The target was a DUF1840 domain-containing protein from Legionella.

Target sequence: MLVTFRCDVYPDITMLDDVAIPLLKIMGHSGSVPGAIIAKDVPAALTRLKSAFKQENNSAELTISNPQSEEEDEDVSLETHAFPLIELFSCAAKEKCNILWDKGTKVPF

Starting minibinder sequence: PSFEEAMYYVERGNYQTAFIKLLEEGEEEMAERLIEILEKDPKYKHAVKEGKWALRKYRRARS

In silico complex, binder last:
Amino acid sequence: MLVTFRCDVYPDITMLDDVAIPLLKIMGHSGSVPGAIIAKDVPAALTRLKSAFKQENNSAELTISNPQSEEEDEDVSLETHAFPLIELFSCAAKEKCNILWDKGTKVPF
Amino acid sequence: PSFEEAMYYVERGNYQTAFIKLLEEGEEEMAERLIEILEKDPKYKHAVKEGKWALRKYRRARS
């Protein structure tokens, strides 16, 4: 399933739910699709997202691709997948925009 | 999306969207060509990682 994130001040971001839902949960959201984060809550969500990856880097998790405990066959970390979303949330926080997401179109994966 | 549209997303740091939109249309060969082009420039190393990851997911779903 695809998830597309939208706001008025950044190009749409489309990602797999394998990636999108964990990121939403890190930001304090239920992970429901469709959904929204209102402008006033965007800075807190962004802070939670950034803190989660900072915390993963600080201890014995020098392996940024730490998903290896769950997804050994993947060579891209959740943090790497999150990079464009961090940029979208940063722009939305700066411009005080809501962020919305919903299901993408059909995809074979 | 066209190759040019995919590059538009890549240039804006939106790498996953570029490749997912190509693969959504079944453009596996175009996604491979895009990876080959981006591999020549270290500036795009994250885009290459995202592209290869997306291709692997796509192929697993179809195998």

All structures and all changes in binding described here came from computation, and none was measured.

## Trial 1: L23R

The replacement L23R weakened predicted binding relative to the starting design, which served as the template, the best design so far. In the binder's second helix, L23 had rested against target F109. The arginine variant could not be placed reliably on the target, but a charged side chain was plausibly a poorer partner for that hydrophobic ring. Leucine was retained.

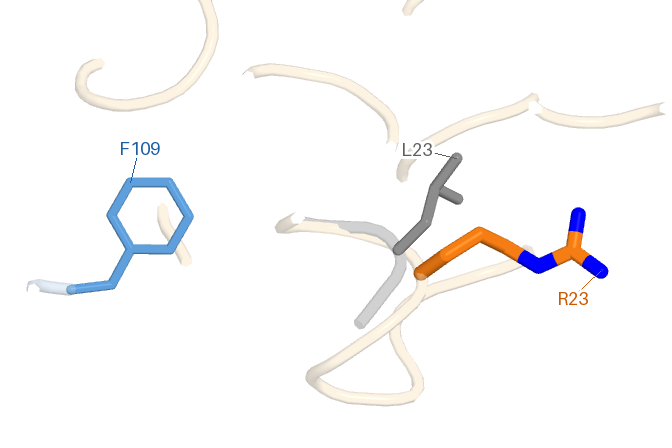
L23R beside target F109, with the old side chain in gray, the new one in orange and the target in blue. In every panel, a dashed line is a polar contact in that particular model; the discussion ignores those that don't recur across predictions.

## Trial 2: Q16N

With Q16N, predicted affinity increased. From helix 2, glutamine had packed against target M15 and hydrogen-bonded to H81 and the L16 backbone. The shorter asparagine still met M15, added target P84 and bonded to the H81 backbone instead. Next door, binder Y15 gained contacts with target T80 and P84, suggesting that the smaller amide let this end of the helix settle differently. The variant became the template.

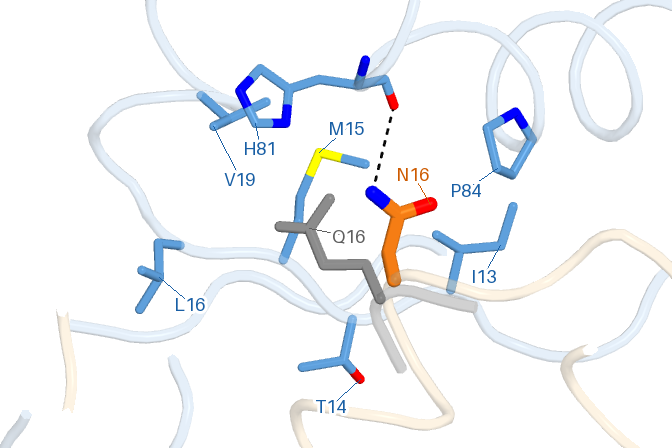
Q16N among target residues including M15, L16, H81 and P84.

## Trial 3: G13R/N14D/E50I

The combination G13R/N14D/E50I came out behind in the prediction. In the binder loop before helix 2, G13 had grazed target P84, and N14 had hydrogen-bonded to the backbone of target D12. In helix 4, E50 had both packed against and hydrogen-bonded to target H81. With no dependable model of the new complex, the loss could not be assigned to any one replacement. The template was unchanged.

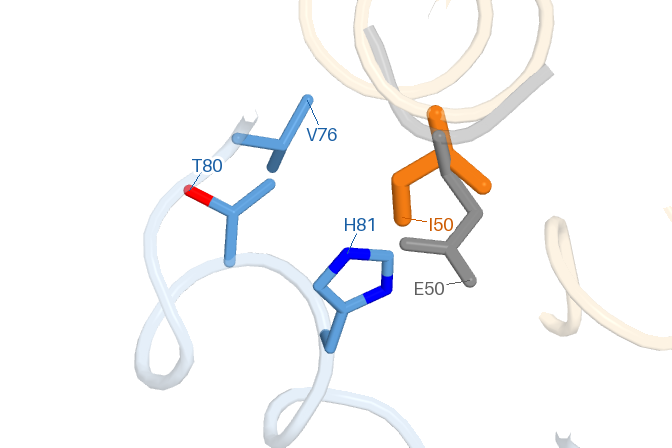
E50I with target V76, T80 and H81.

## Trial 4: G13R

On its own, G13R ranked lower than the template and was set aside. Glycine had made only marginal contact with target P84, and the variant's binding position was uncertain. Glycine permits backbone angles that other residues resist, so arginine may have imposed a cost on the loop that this template could not repay.

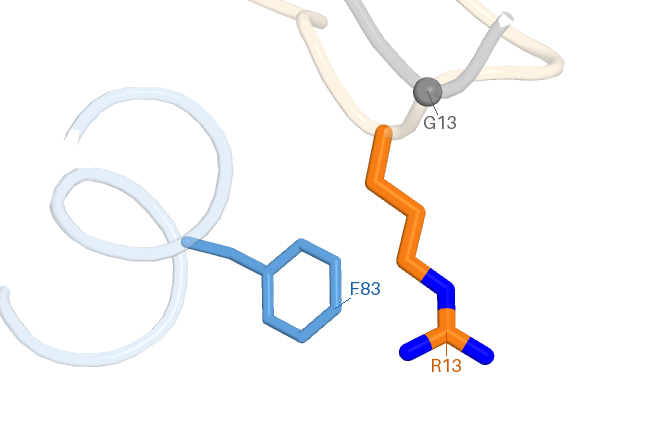
G13R near target F83.

## Trial 5: N14L/E24D/R56M

Predicted binding was far weaker with N14L/E24D/R56M, so the template stood. Binder N14 had hydrogen-bonded to the backbone of target D12, E24 in helix 2 had lain against target L2 and V107, and R56 in helix 4 had touched target E74 and bonded to its backbone. Leucine and methionine side chains cannot supply those bonds, and aspartate has less reach than glutamate. Any of these differences might have mattered, but no trustworthy arrangement emerged.

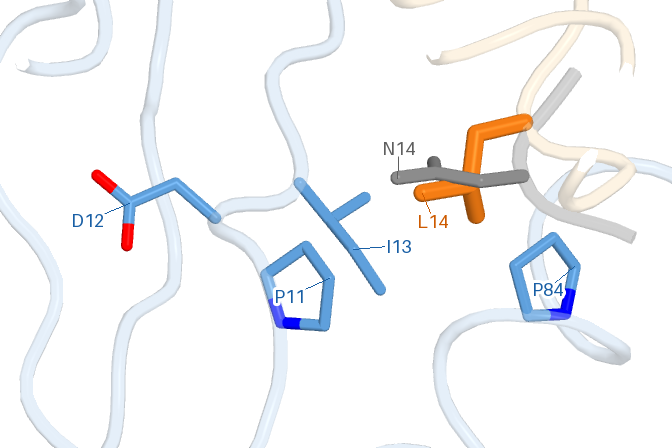
N14L with target P11, D12, I13 and P84.

## Trial 6: W53F

W53F caused a large decrease in predicted affinity. Projecting from helix 4, the tryptophan had spanned target L16, V19, V76 and H81. The new contacts could not be established, but phenylalanine, although also aromatic, was probably too small to cover this mostly hydrophobic patch. The template kept W53.

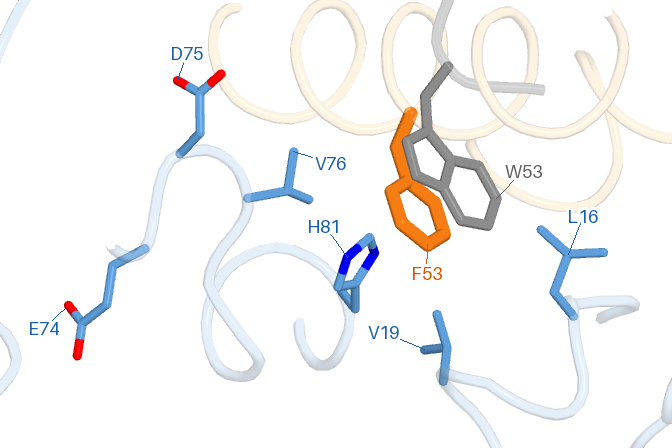
W53F among target residues including L16, V19, V76 and H81.

## Trial 7: G13R/E50I/A54I

G13R/E50I/A54I came out ahead in the prediction. Where glycine had offered little, R13 packed against target F83. I50 gave up glutamate's hydrogen bond to target H81 but lay against V76, T80 and H81. Also in helix 4, I54 reached target F109, whereas alanine had lacked a steady partner.

Greater burial of nonpolar surface was a likely benefit. G13R and E50I had both appeared in lower-ranked designs, which suggested that their value depended on their neighbors, although A54I was not isolated and could not take sole credit. All three entered the template.

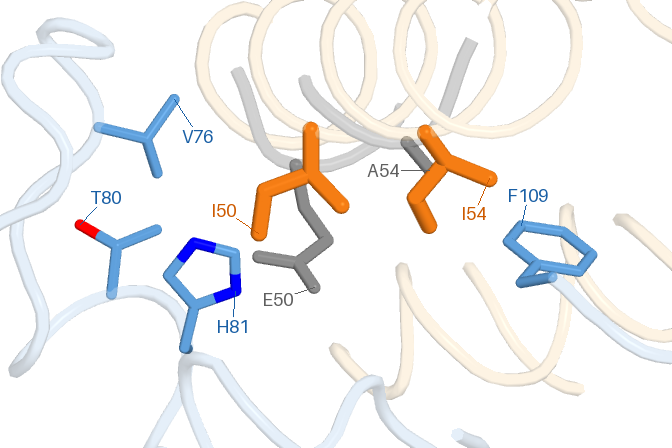
E50I and A54I with target V76, T80, H81 and F109.

## Trial 8: A61S

A61S left predicted binding essentially unchanged. Near the end of helix 4, serine touched target F109 just as alanine had, although binder E24 lost a hydrogen bond to target T105. Either small side chain apparently fitted here, and the template retained alanine.

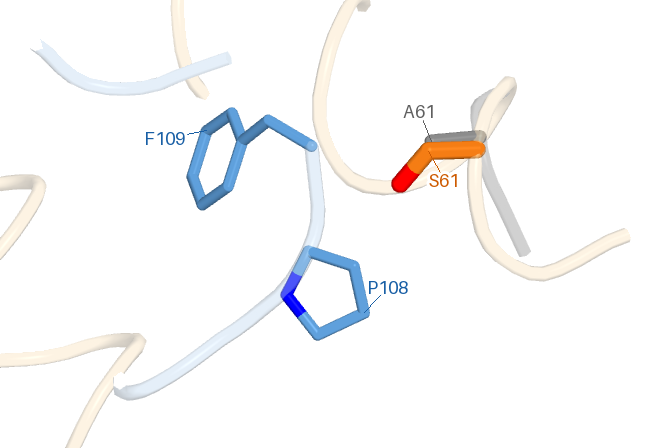
A61S beside target P108 and F109.

## Trial 9: H46T

The H46T variant ranked about level with the template and was not adopted. Histidine in helix 4 had leaned on target T80, which threonine scarcely reached. Meanwhile, binder W53 gained contact with target V76, and binder E24 traded its bond to target T105 for packing against K106. The histidine contact was presumably either minor or offset by these adjustments.

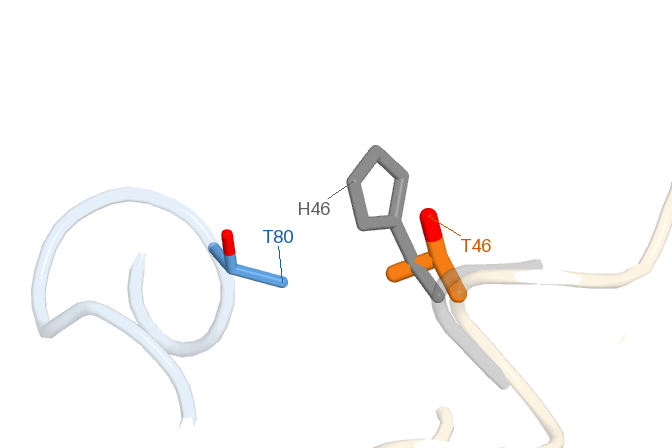
H46T next to target T80.

## Trial 10: N14D

Predicted affinity increased greatly with N14D, which was carried into the template. Aspartate preserved the packing against target I13 and P84 but lost asparagine's hydrogen bond to the D12 backbone. Elsewhere, binder Y58 gained target V107, and binder E24 exchanged target T105 for K106.

These contacts did not readily explain so large a gain. Position 14 immediately preceded helix 2, and aspartate is well suited to capping the start of a helix, so it may have steadied the binder's own structure. Its presence in the lower-ranked combination of trial 3 showed how a group of replacements can conceal a potentially useful one.

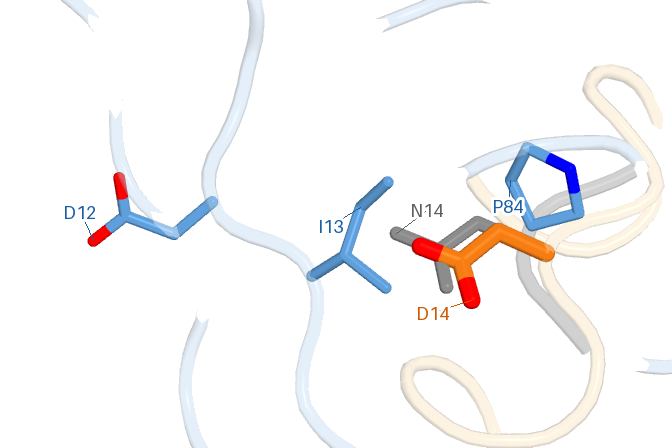
N14D with target D12, I13 and P84.

## Trial 11: D14E

D14E ranked far lower, and aspartate stayed. Whereas D14 had sat against target I13 and P84, glutamate only brushed P11, D12 and I13. Hydrogen bonds also disappeared between binder N16 and target H81, and between the backbones of binder T17 and target T14. Because the charge was the same, the extra methylene group was the likely problem, perhaps spoiling both the helix cap and the local fit.

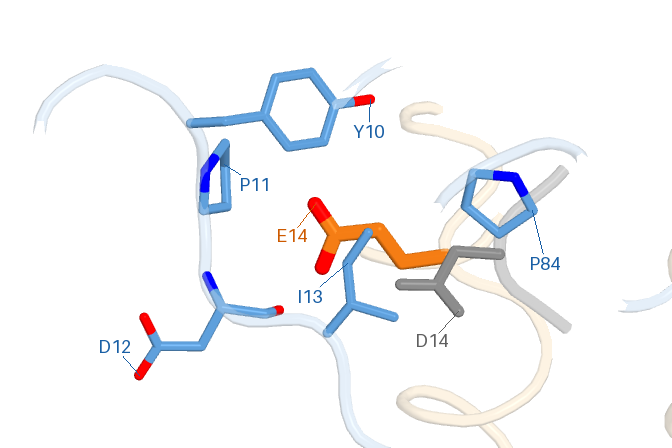
D14E with target Y10, P11, D12, I13 and P84.

## Trial 12: Y58F

Y58F made no appreciable difference to predicted affinity. Tyrosine in helix 4 had contacted target V107 and F109, while phenylalanine kept only F109. The aromatic ring therefore seemed sufficient, with little added by the hydroxyl group or the V107 contact. Y58 remained in the template.

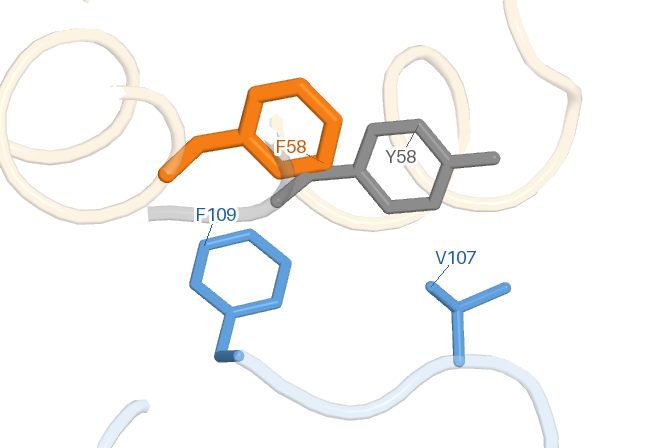
Y58F beside target V107 and F109.

## Trial 13: N16T

With N16T, predicted binding became much weaker. Threonine still met target M15, but it lacked asparagine's hydrogen bond to H81 and bonded to the target T14 backbone instead. The binder shifted, its T17 losing hydrogen bonding to that same backbone and its D14 leaving target P84. A short, branched side chain probably could not reach H81 while preserving the original alignment. The replacement was discarded.

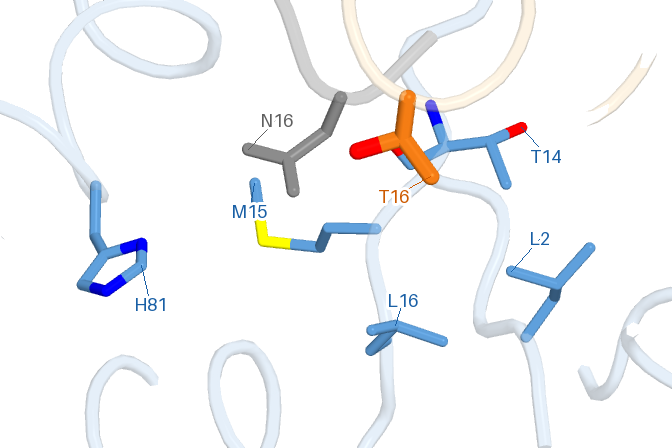
N16T with target L2, T14, M15, L16 and H81.

## Trial 14: I50Q

I50Q fell far behind in the prediction, leaving the template as it was. Isoleucine had nestled against target V76 and H81, and no convincing bound structure was obtained with glutamine. In this template the site appeared to favor a compact hydrophobic group over a flexible polar one, which is costly to bury without hydrogen-bond partners.

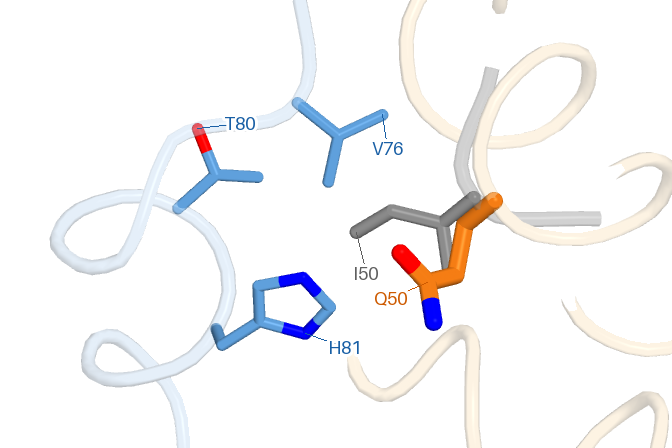
I50Q with target V76, T80 and H81.

## Trial 15: N16Q

The reversal N16Q gave about the same predicted affinity as the template. Like asparagine, glutamine packed against target M15 and hydrogen-bonded to H81, and it also bonded to the L16 backbone. The advantage of asparagine in trial 2 thus seemed to depend on the surrounding sequence, since either amide now served. N16 was kept.

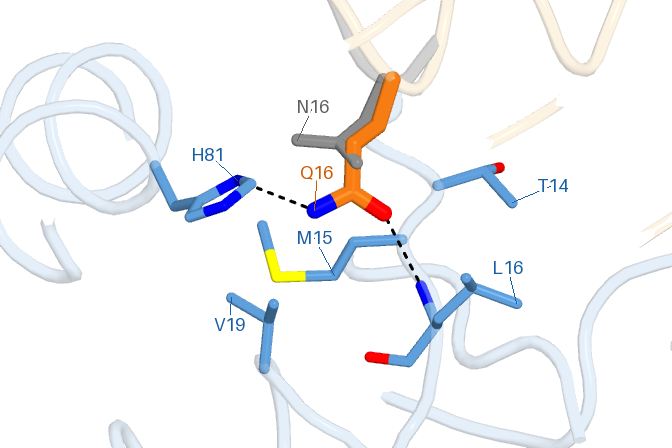
N16Q with target T14, M15, L16, V19 and H81.

## Trial 16: K57R

After K57R, predicted binding held steady. From helix 4, both lysine and arginine lay along target L16 and formed a salt bridge with target D18, although binder W53 lost its D18 contact in the variant. A hydrocarbon stem ending in a positive charge appeared to suit the site in either form. The template kept lysine.

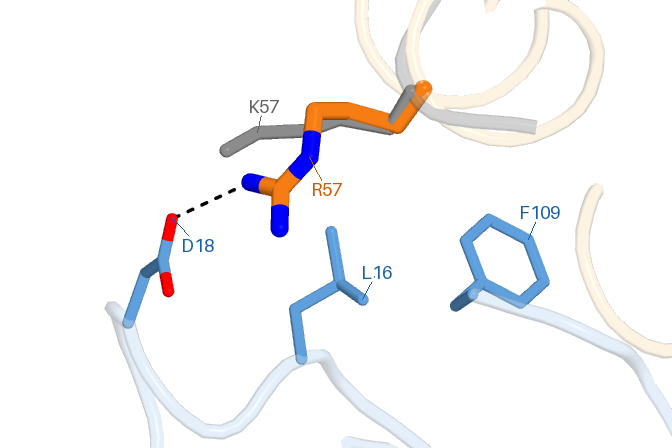
K57R with target L16, D18 and F109.

## Trial 17: R13G

R13G sharply decreased predicted affinity. Arginine had packed against target F83, whereas glycine merely skimmed F83 and P84. The backbone hydrogen bond between binder T17 and target T14 was lost, as was the contact of binder K49 with target V76. Arginine had been unfavorable in trial 4, but with D14, I50 and I54 present it apparently helped anchor the loop, and it was retained.

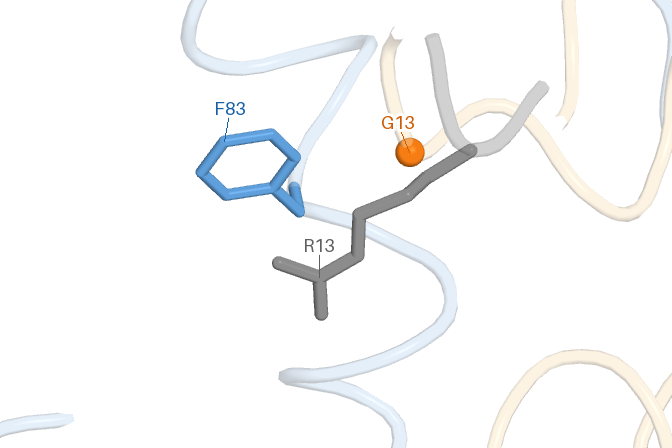
R13G near target F83.

## Trial 18: R12Q/N16Y/E24M

R12Q/N16Y/E24M ranked far below the template and was not carried forward. Binder position 12, in helix 1, hardly engaged the target with either side chain. Y16 preserved asparagine's contacts with target M15 and H81 and added T14 and V19, while M24 kept target V107 and exchanged K106 for P108. As with N16T, the binder moved and its T17 lost hydrogen bonding to target T14. The bulk of tyrosine was a plausible cause, though the replacements were not separated.

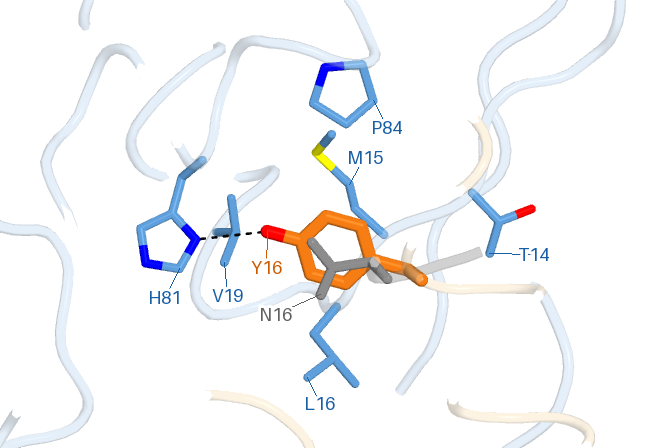
N16Y among target residues including T14, M15, V19 and H81.

## The resulting design

The best design was the template established in trial 10. It differed from the starting sequence by G13R/N14D/Q16N/E50I/A54I, its predicted binding was far stronger, and its interface was modelled with confidence.

Final sequence: PSFEEAMYYVERRDYNTAFIKLLEEGEEEMAERLIEILEKDPKYKHAVKIGKWILRKYRRARS

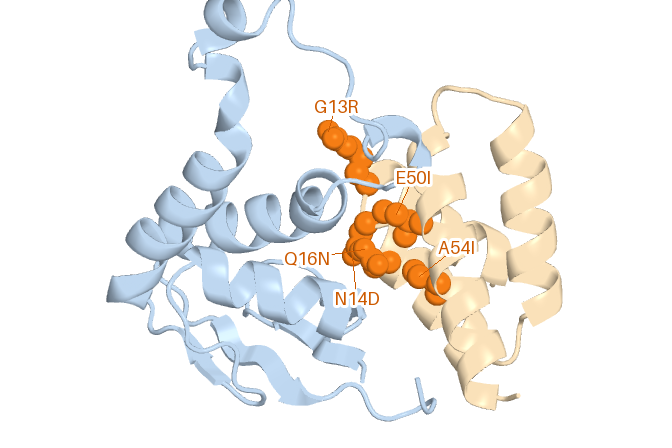
The whole final complex, with the target in pale blue, the binder in pale orange and the side chains that differ from the start as orange spheres.

## What the target favored

Around the start of binder helix 2, the predictions favored a precise fit: arginine at position 13 against target F83, a short aspartate at 14 against target I13 and P84, and an amide at 16 that met target M15 and hydrogen-bonded to H81. Alongside them, binder T17 bonded to the backbone of target strand residue T14, an interaction lost in several of the poorest variants, and binder I20 covered target L2, T14 and M15.

Along helix 4, the predictions favored substantial hydrophobic side chains, with isoleucine at 50 against target V76 and H81 and tryptophan at 53 across target L16 and H81. Either lysine or arginine at 57 paired with target D18. Target F109 was enclosed by binder I54, an aromatic ring at 58 and a small residue at 61. Binder positions 46, 57, 58 and 61 tolerated the replacements tried.

The changes to avoid in the binder were lengthening residue 14, placing threonine or perhaps a bulky ring at 16, putting arginine at 23, returning a polar side chain to 50 and shrinking W53. Once the surrounding interface was in place, the predictions also weighed heavily against glycine at 13, so that position had to be judged together with the rest of the binding surface.